# A nanobody against a sea anemone lectin domain

The surface we are looking at belongs to a C-type lectin domain-containing protein from Nematostella vectensis. It takes in two helices, a strand near the end of the chain and the loops beside them, mixing hydrophobic side chains with several glutamates. Our binder is a nanobody that covers this surface with its CDR3 loop and part of its framework.

Here is the target: MGWYVARAACVSLGGDLVKISSEEENQFVRTISASGGSWIGLKRENDGFRWVADNSLISYTSWAPGEPNGSGQCVWMGFTSLTKWDDNFCDYQYGFVCELLV

And here is the starting nanobody: QVQLVESGGGVVQPGRSLRLSCAASGFTSIIDHMGWYRQAPGKQRELVARIRIRDGATNYADSVKGRFTISRDNSKNTMYLQMNSLKPEDTAVYYCAAIFRFGDRLFLEYWGQGTQVTVSS

Co-folded model of the target and the binder:
Amino acid sequence: MGWYVARAACVSLGGDLVKISSEEENQFVRTISASGGSWIGLKRENDGFRWVADNSLISYTSWAPGEPNGSGQCVWMGFTSLTKWDDNFCDYQYGFVCELLV
Amino acid sequence: QVQLVESGGGVVQPGRSLRLSCAASGFTSIIDHMGWYRQAPGKQRELVARIRIRDGATNYADSVKGRFTISRDNSKNTMYLQMNSLKPEDTAVYYCAAIFRFGDRLFLEYWGQGTQVTVSS
């Protein structure tokens, strides 16, 4: 599904798209991600990339080489062989990872 | 990979009962919770019930409290949802889900294919 539809799904489940704040978290999210790539809760805004769960500016990054290249506003993560982030068009079809509120 | 298979859905009259089953296979040792979610036509998917694998602690949506019971058979890696006193508003596709923990944070990625429950006269 597209990024906005995926976010809405996560919100309806009591959470939001995943926020990733460290390499350890990044590797964990990769471990549970489905093949074919997954949307994460990072989106390009006018002042940089922000995590949608708490509106914080990006700090930790795991960009693929040459990314972000400006081609899209929504961020996805590849499966284990492609564990890096890429910006892409928000209507492209990927899986997604929700982080649930406790 | 984790695989989840739902069964037990059907068409029933209001006031009747159904029991849903979810069989988990694959890397099930990393699952922290299992849950039932449902999606009615034209609505978003919503939590119905959730059970923590380690100790059996449960969490229910307000709309199903007192009518639905989630349980687990540890010996078979199977989770159940006993649905009593069914109402037309319970009509939905019911999904089993696996929930993972990292620190104090919970993550959801794996879903079953869903089983249809229809409550109508």

Every structure and every judgment about binding here comes from prediction, and none has been checked by experiment. Numbering is sequential along each chain and follows no antibody scheme.

At the outset, the nanobody's framework lies against S12 and L13 on the first target helix. CDR3 covers the second helix, from E24 to I32, and runs alongside the target strand, hydrogen bonding to its backbone at C98 and L100. Each step makes a substitution in the working design, meaning the best one so far, and is judged against it.

## Along the second helix

We begin in CDR3 with R to T at position 105, which is predicted to destabilize the complex. The arginine forms salt bridges with the target's E25 and E99 and a hydrogen bond to the backbone of its K19. The threonine variant cannot be placed reliably, so we have no new contacts to inspect. A short, neutral side chain would presumably be unable to bridge those glutamates. We keep the arginine.

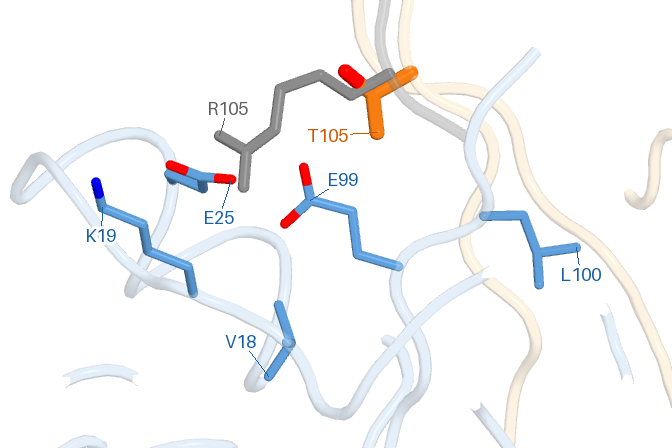
R to T at position 105, with the old side chain in gray, the new one in orange and target residues, including K19, E25 and E99, in blue. The close-ups each come from a single predicted structure, whose polar contacts are dashed; a bond that most other predictions lack is treated as absent in the text.

Next comes F to Y at position 102, and the modelled interface is essentially unchanged. The phenylalanine rests against the target's E24, E25 and F28. Tyrosine retains only the F28 contact, while elsewhere the nanobody's Y110 meets the target's L13. The added hydroxyl brings no evident benefit, and phenylalanine stays.

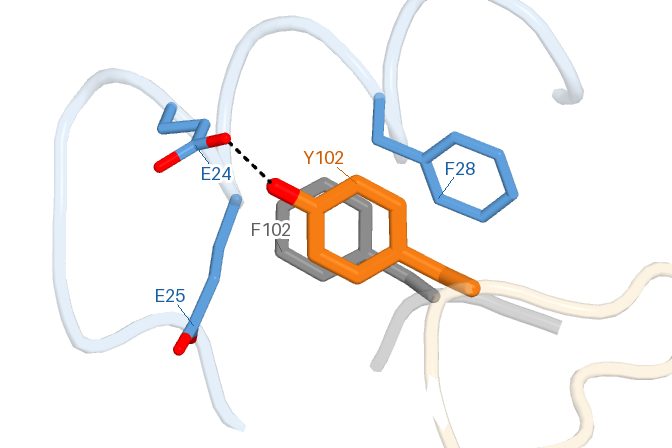
F to Y at position 102, beside target residues E24, E25 and F28.

Now take E to S at position 109, which is computed to be strongly favorable. The glutamate lies against the target's I32 and S33 and hydrogen bonds to the backbone of A34. Serine bonds to the backbone of I32 instead, and touches both I32 and V97, linking the target's helix and strand. The nanobody's Y110 also gains a hydrogen bond to the target backbone at S33. A plausible reading is that a small, neutral hydroxyl fits this hydrophobic corner better than a long, charged side chain. S109 enters the working design.

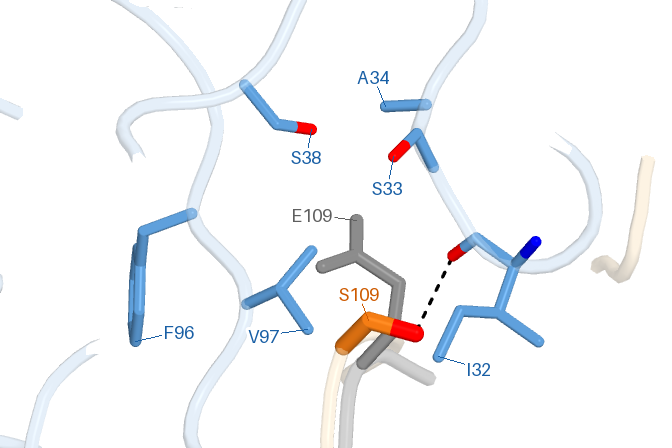
E to S at position 109, with target residues including I32, S33, A34 and V97.

One residue along, Y to F at position 110 leaves the prediction about level. Tyrosine touches the target's I32 and makes that new bond to S33, whereas phenylalanine keeps just the I32 contact. This suggests that the hydrogen bond contributes little. The substitution is not carried forward.

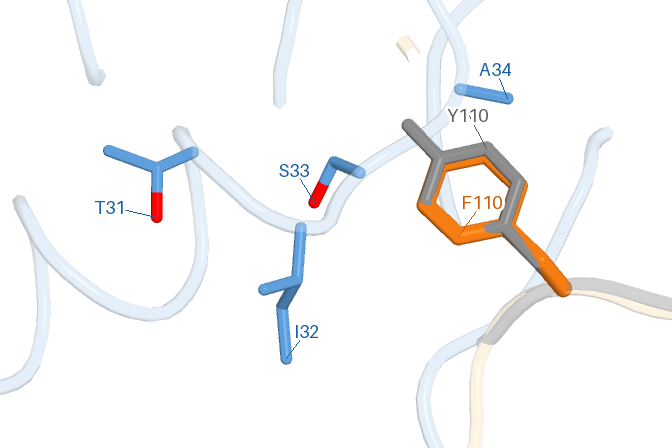
Y to F at position 110, near target residues T31, I32, S33 and A34.

## Between the strand and the helix

With L to K at position 106, the modelled interface deteriorates. Both residues pair their backbone with that of the target's L100, but only leucine also nestles against that residue. A flexible, charged lysine is probably a poorer neighbor for a hydrophobic side chain, so leucine remains.

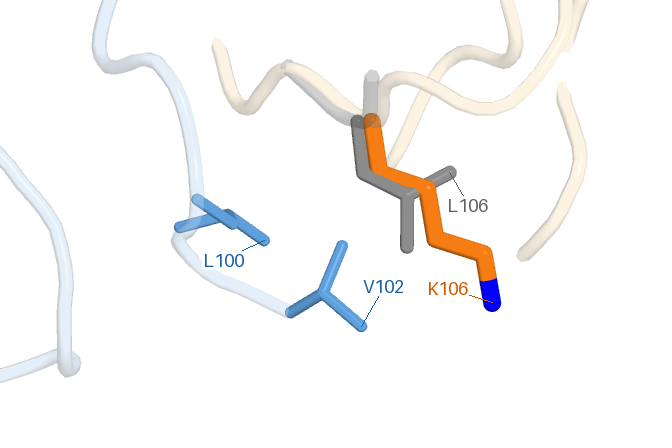
L to K at position 106, alongside target residues L100 and V102.

The next step, F to I at position 107, is computed to be unfavorable. The phenylalanine ring sits among the target's V18, F28, I32, V97 and E99, spanning helix and strand. Isoleucine reaches only F28 and I32, and a new contact between the nanobody's F100 and the target's F28 does not make up the difference. Hydrophobicity alone seems insufficient without the ring's reach. We stay with phenylalanine.

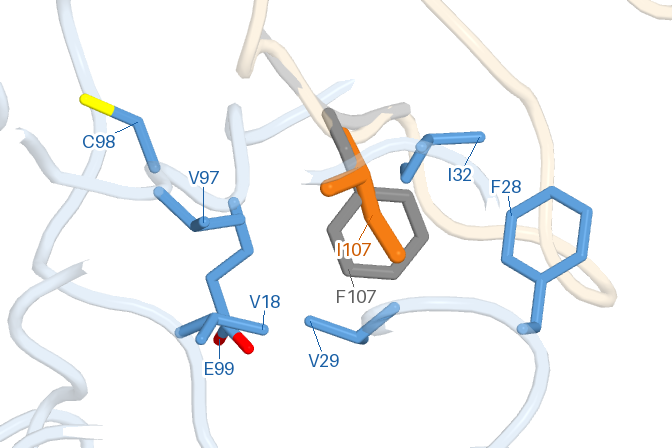
F to I at position 107, among target residues including V18, F28, I32, V97 and E99.

Changing S to D at position 109 is predicted to destabilize the complex. Aspartate still touches the target's V97, but loses serine's contact and hydrogen bond with I32. The nanobody's F100 again picks up the target's F28. Both acidic residues have now fared worse than serine, so shortening the glutamate is apparently not enough. A carboxylate cannot donate a hydrogen bond as a hydroxyl can, and may be costly to shield from water here. Serine is retained.

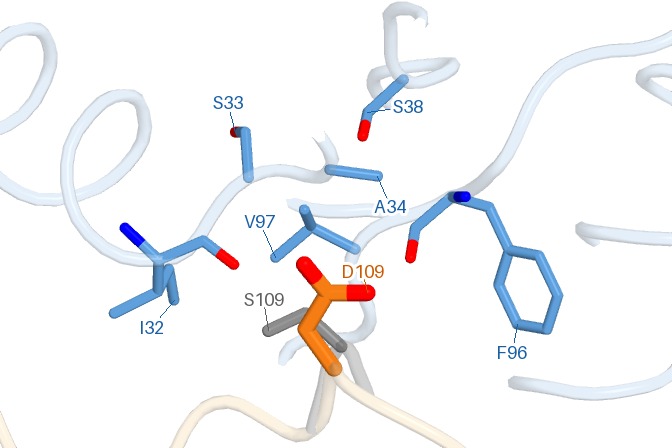
S to D at position 109, with target residues including I32, F96 and V97.

## Around the target's F28

We meet F to Y at position 102 again, now with S109 in place, and the computed effect is neutral. This time tyrosine touches the target's E25 and F28, giving up only E24. The contacts differ a little between the two backgrounds, but the verdict is the same, and so is the working design.

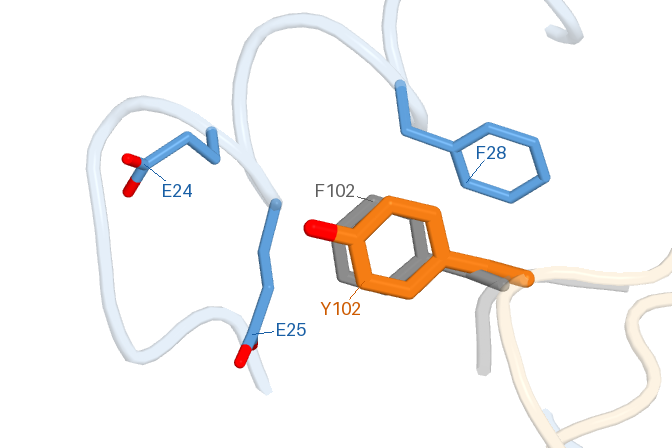
F to Y at position 102, shown with target residues E24, E25 and F28.

With F to H at position 102, the modelled interface holds steady. Histidine keeps the target's E24 and F28 and lets go of E25. Every ring tried here maintains contact with F28, which may be what matters most at this position. Phenylalanine stays, as histidine offers no clear gain.

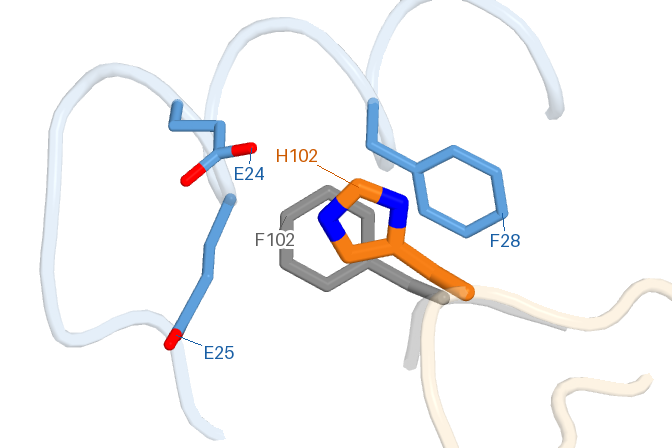
F to H at position 102, next to target residues E24, E25 and F28.

Substituting F to D at position 107 is predicted to destabilize the complex severely. All the ring's contacts, from the target's V18 across to E99, disappear. Aspartate is left with a main-chain hydrogen bond to the target's L100, while the nanobody's F100 gains contact with the target's F28. The likely cost is twofold: a hydrophobic patch goes uncovered, and a negative charge arrives near the target's E99. We set this variant aside.

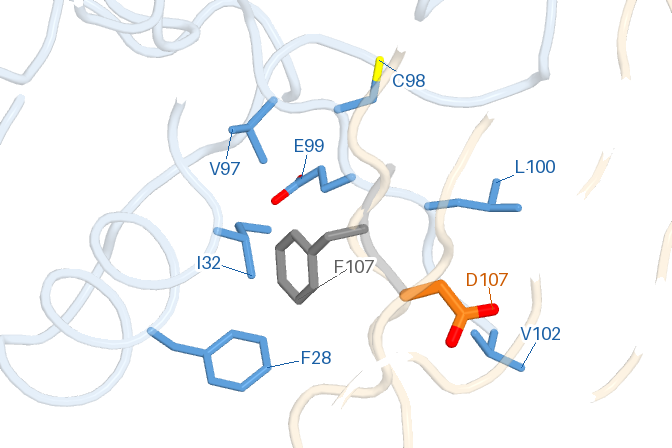
F to D at position 107, with target residues including F28, I32, V97, E99 and L100.

Then we have R to Y at position 101, and the modelled interface deteriorates sharply. Either residue only grazes the target's F28, so the local contacts do not explain the result. The losses are elsewhere: the framework's R45 no longer hydrogen bonds to the target's S12, and the nanobody's F107 parts from the target's V97. The substitution may alter the loop's shape or the way the nanobody sits. Arginine stays.

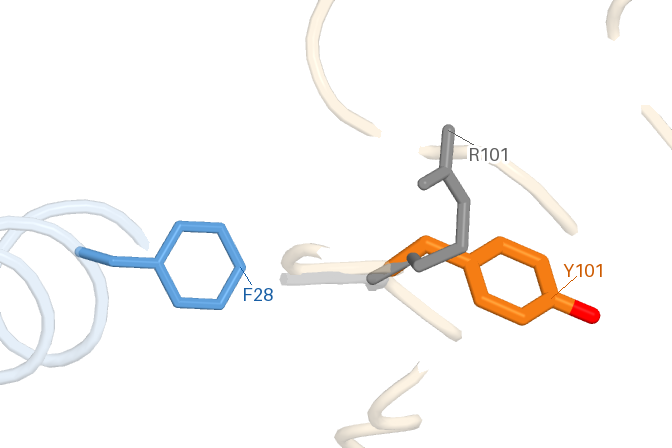
R to Y at position 101, near target residue F28.

Our next substitution, F to N at position 107, is computed to be highly unfavorable. Of the ring's partners on the target, asparagine keeps only I32, and it adds a hydrogen bond to the backbone of C98. The nanobody's R105 gains packing against the target's E99 but loses its bond to K19. Since asparagine is neutral, charge cannot be the whole problem at this position. Both small polar residues do worse than isoleucine, which points to a need for broad nonpolar contact. F107 remains.

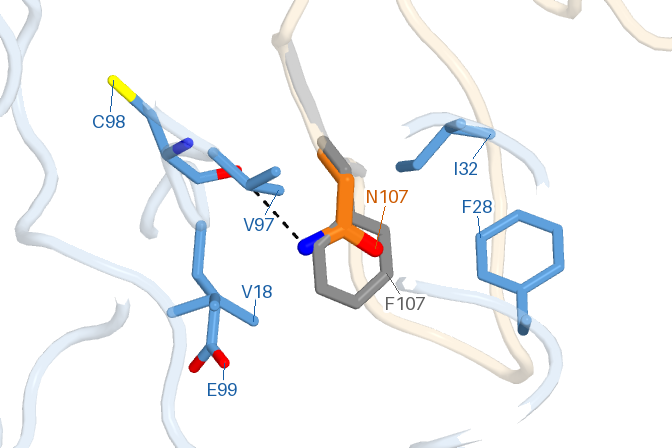
F to N at position 107, among target residues including V18, F28, I32, V97 and C98.

## The flanks of CDR3

Consider F to V at position 100, which is predicted to destabilize the complex. Phenylalanine leans on the target's I32, and valine touches both I32 and F28. Meanwhile the nanobody's L108 gains contact with the target's L13, and its Y110 shifts a hydrogen bond from the target backbone at S33 to T31. These contacts offer no obvious reason for the decline, though they hint that the loop rearranges. We keep phenylalanine.

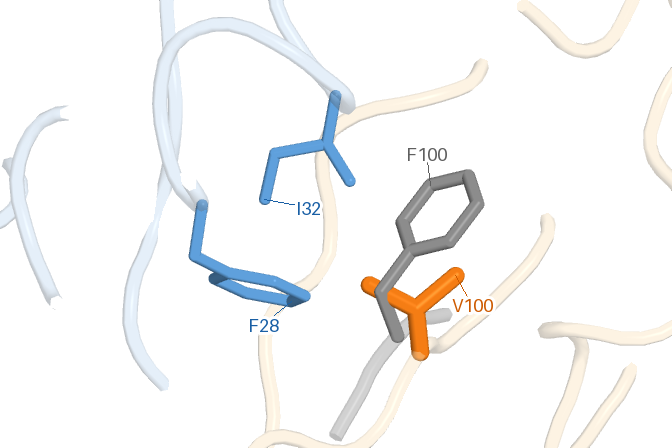
F to V at position 100, beside target residues F28 and I32.

Going from L to V at position 106 is computed to be unfavorable. Valine preserves both the backbone pairing and the packing with the target's L100, but the nanobody's I99 loses touch with that same residue. Taken with the lysine result, this suggests that leucine's length and nonpolar character both help organize the cluster there. Leucine keeps its place.

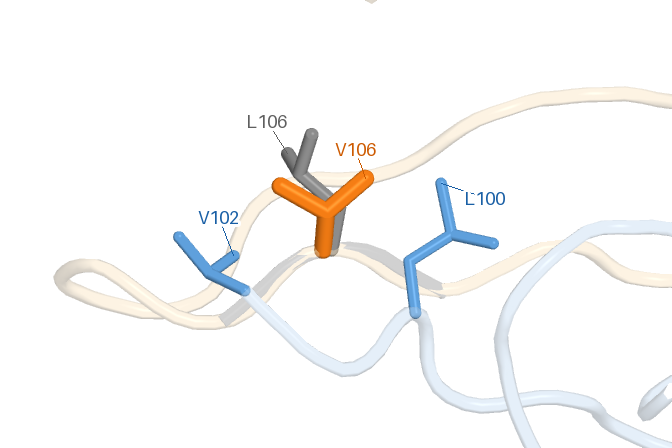
L to V at position 106, alongside target residues L100 and V102.

After I to F at position 99, the modelled interface deteriorates. Both side chains contact the target's L100, and the nanobody's Y110 even gains a hydrogen bond to the target backbone at I32. The larger ring may fit awkwardly, but the contacts leave the outcome unexplained. The working design retains isoleucine.

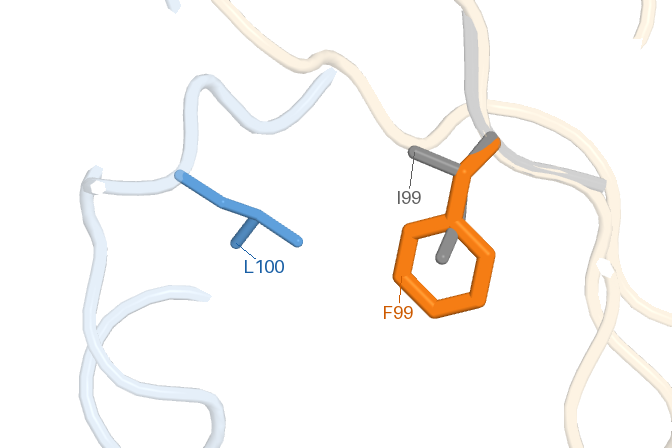
I to F at position 99, with target residue L100.

The substitution of F to G at position 100 is predicted to destabilize the complex. Without a side chain, this position loses the target's I32 and only brushes F28. The nanobody's I30 comes into contact with the target's F28, while its Y110 loses the bond to the target's S33. With valine and glycine both falling short, the ring's bulk may help brace the loop against the helix. F100 stays.

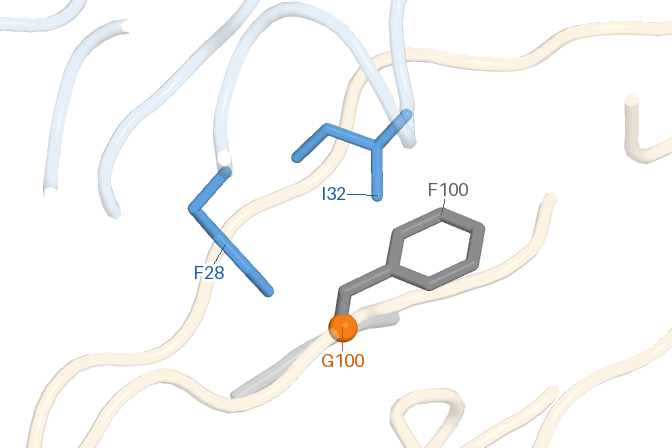
F to G at position 100, near target residues F28 and I32.

Now we turn to Y to I at position 110, which is predicted to stabilize the complex greatly. Tyrosine touches the target's I32 and bonds to the backbone of S33. Isoleucine gives up both and settles against A34, in the target loop just beyond the helix. Since phenylalanine made little difference, simply removing the hydroxyl is unlikely to be the reason. A compact, branched, nonpolar side chain may suit this spot better than a ring. I110 joins the working design.

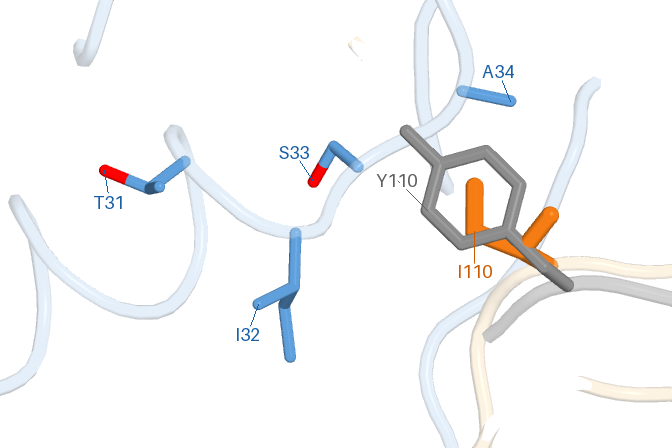
Y to I at position 110, with target residues T31, I32, S33 and A34.

## The interface as a whole

The best design carries E to S at position 109 and Y to I at position 110, and its modelled interface is much improved over the start and predicted with confidence.

Its sequence is: QVQLVESGGGVVQPGRSLRLSCAASGFTSIIDHMGWYRQAPGKQRELVARIRIRDGATNYADSVKGRFTISRDNSKNTMYLQMNSLKPEDTAVYYCAAIFRFGDRLFLSIWGQGTQVTVSS

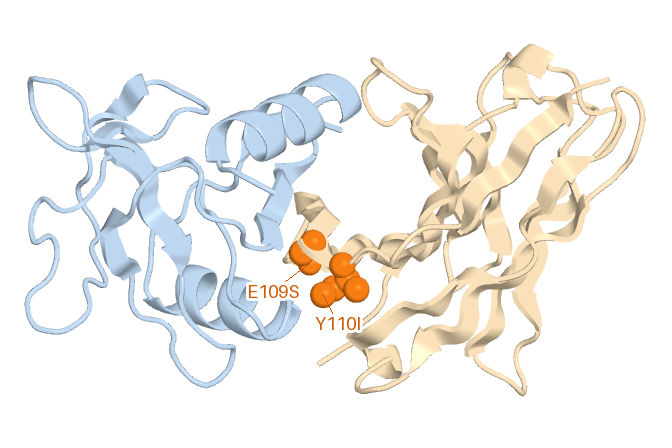
The whole final complex, with the target in pale blue, the nanobody in pale orange and the changed side chains, S109 and I110, as orange spheres.

So what does this target want from a binder? The predictions favor a CDR3 that pairs its backbone with the target strand, through L106 and L108, and sets a large hydrophobic ring, F107, between that strand and the second helix. They favor arginine at binder position 105, where a long, positive side chain reaches the target's E25 and E99. Where that helix ends, they prefer a small hydrogen bond donor at binder position 109 and a branched aliphatic residue at 110.

Around this core, the nanobody's I99, F100 and L106 are each preferred to the replacements tried, while position 102 accepts phenylalanine, tyrosine or histidine about equally. The framework residues Y37, Q44, R45 and W111 cover the first helix, although no step tests them.

The predictions argue against a smaller or polar residue at binder position 107, an acid at 109, and giving up the arginine at 105. They also discourage shrinking 100, enlarging 99, and shortening or charging 106. And they favor leaving the nanobody's R101 alone, because even a residue that hardly meets the target can be costly to replace.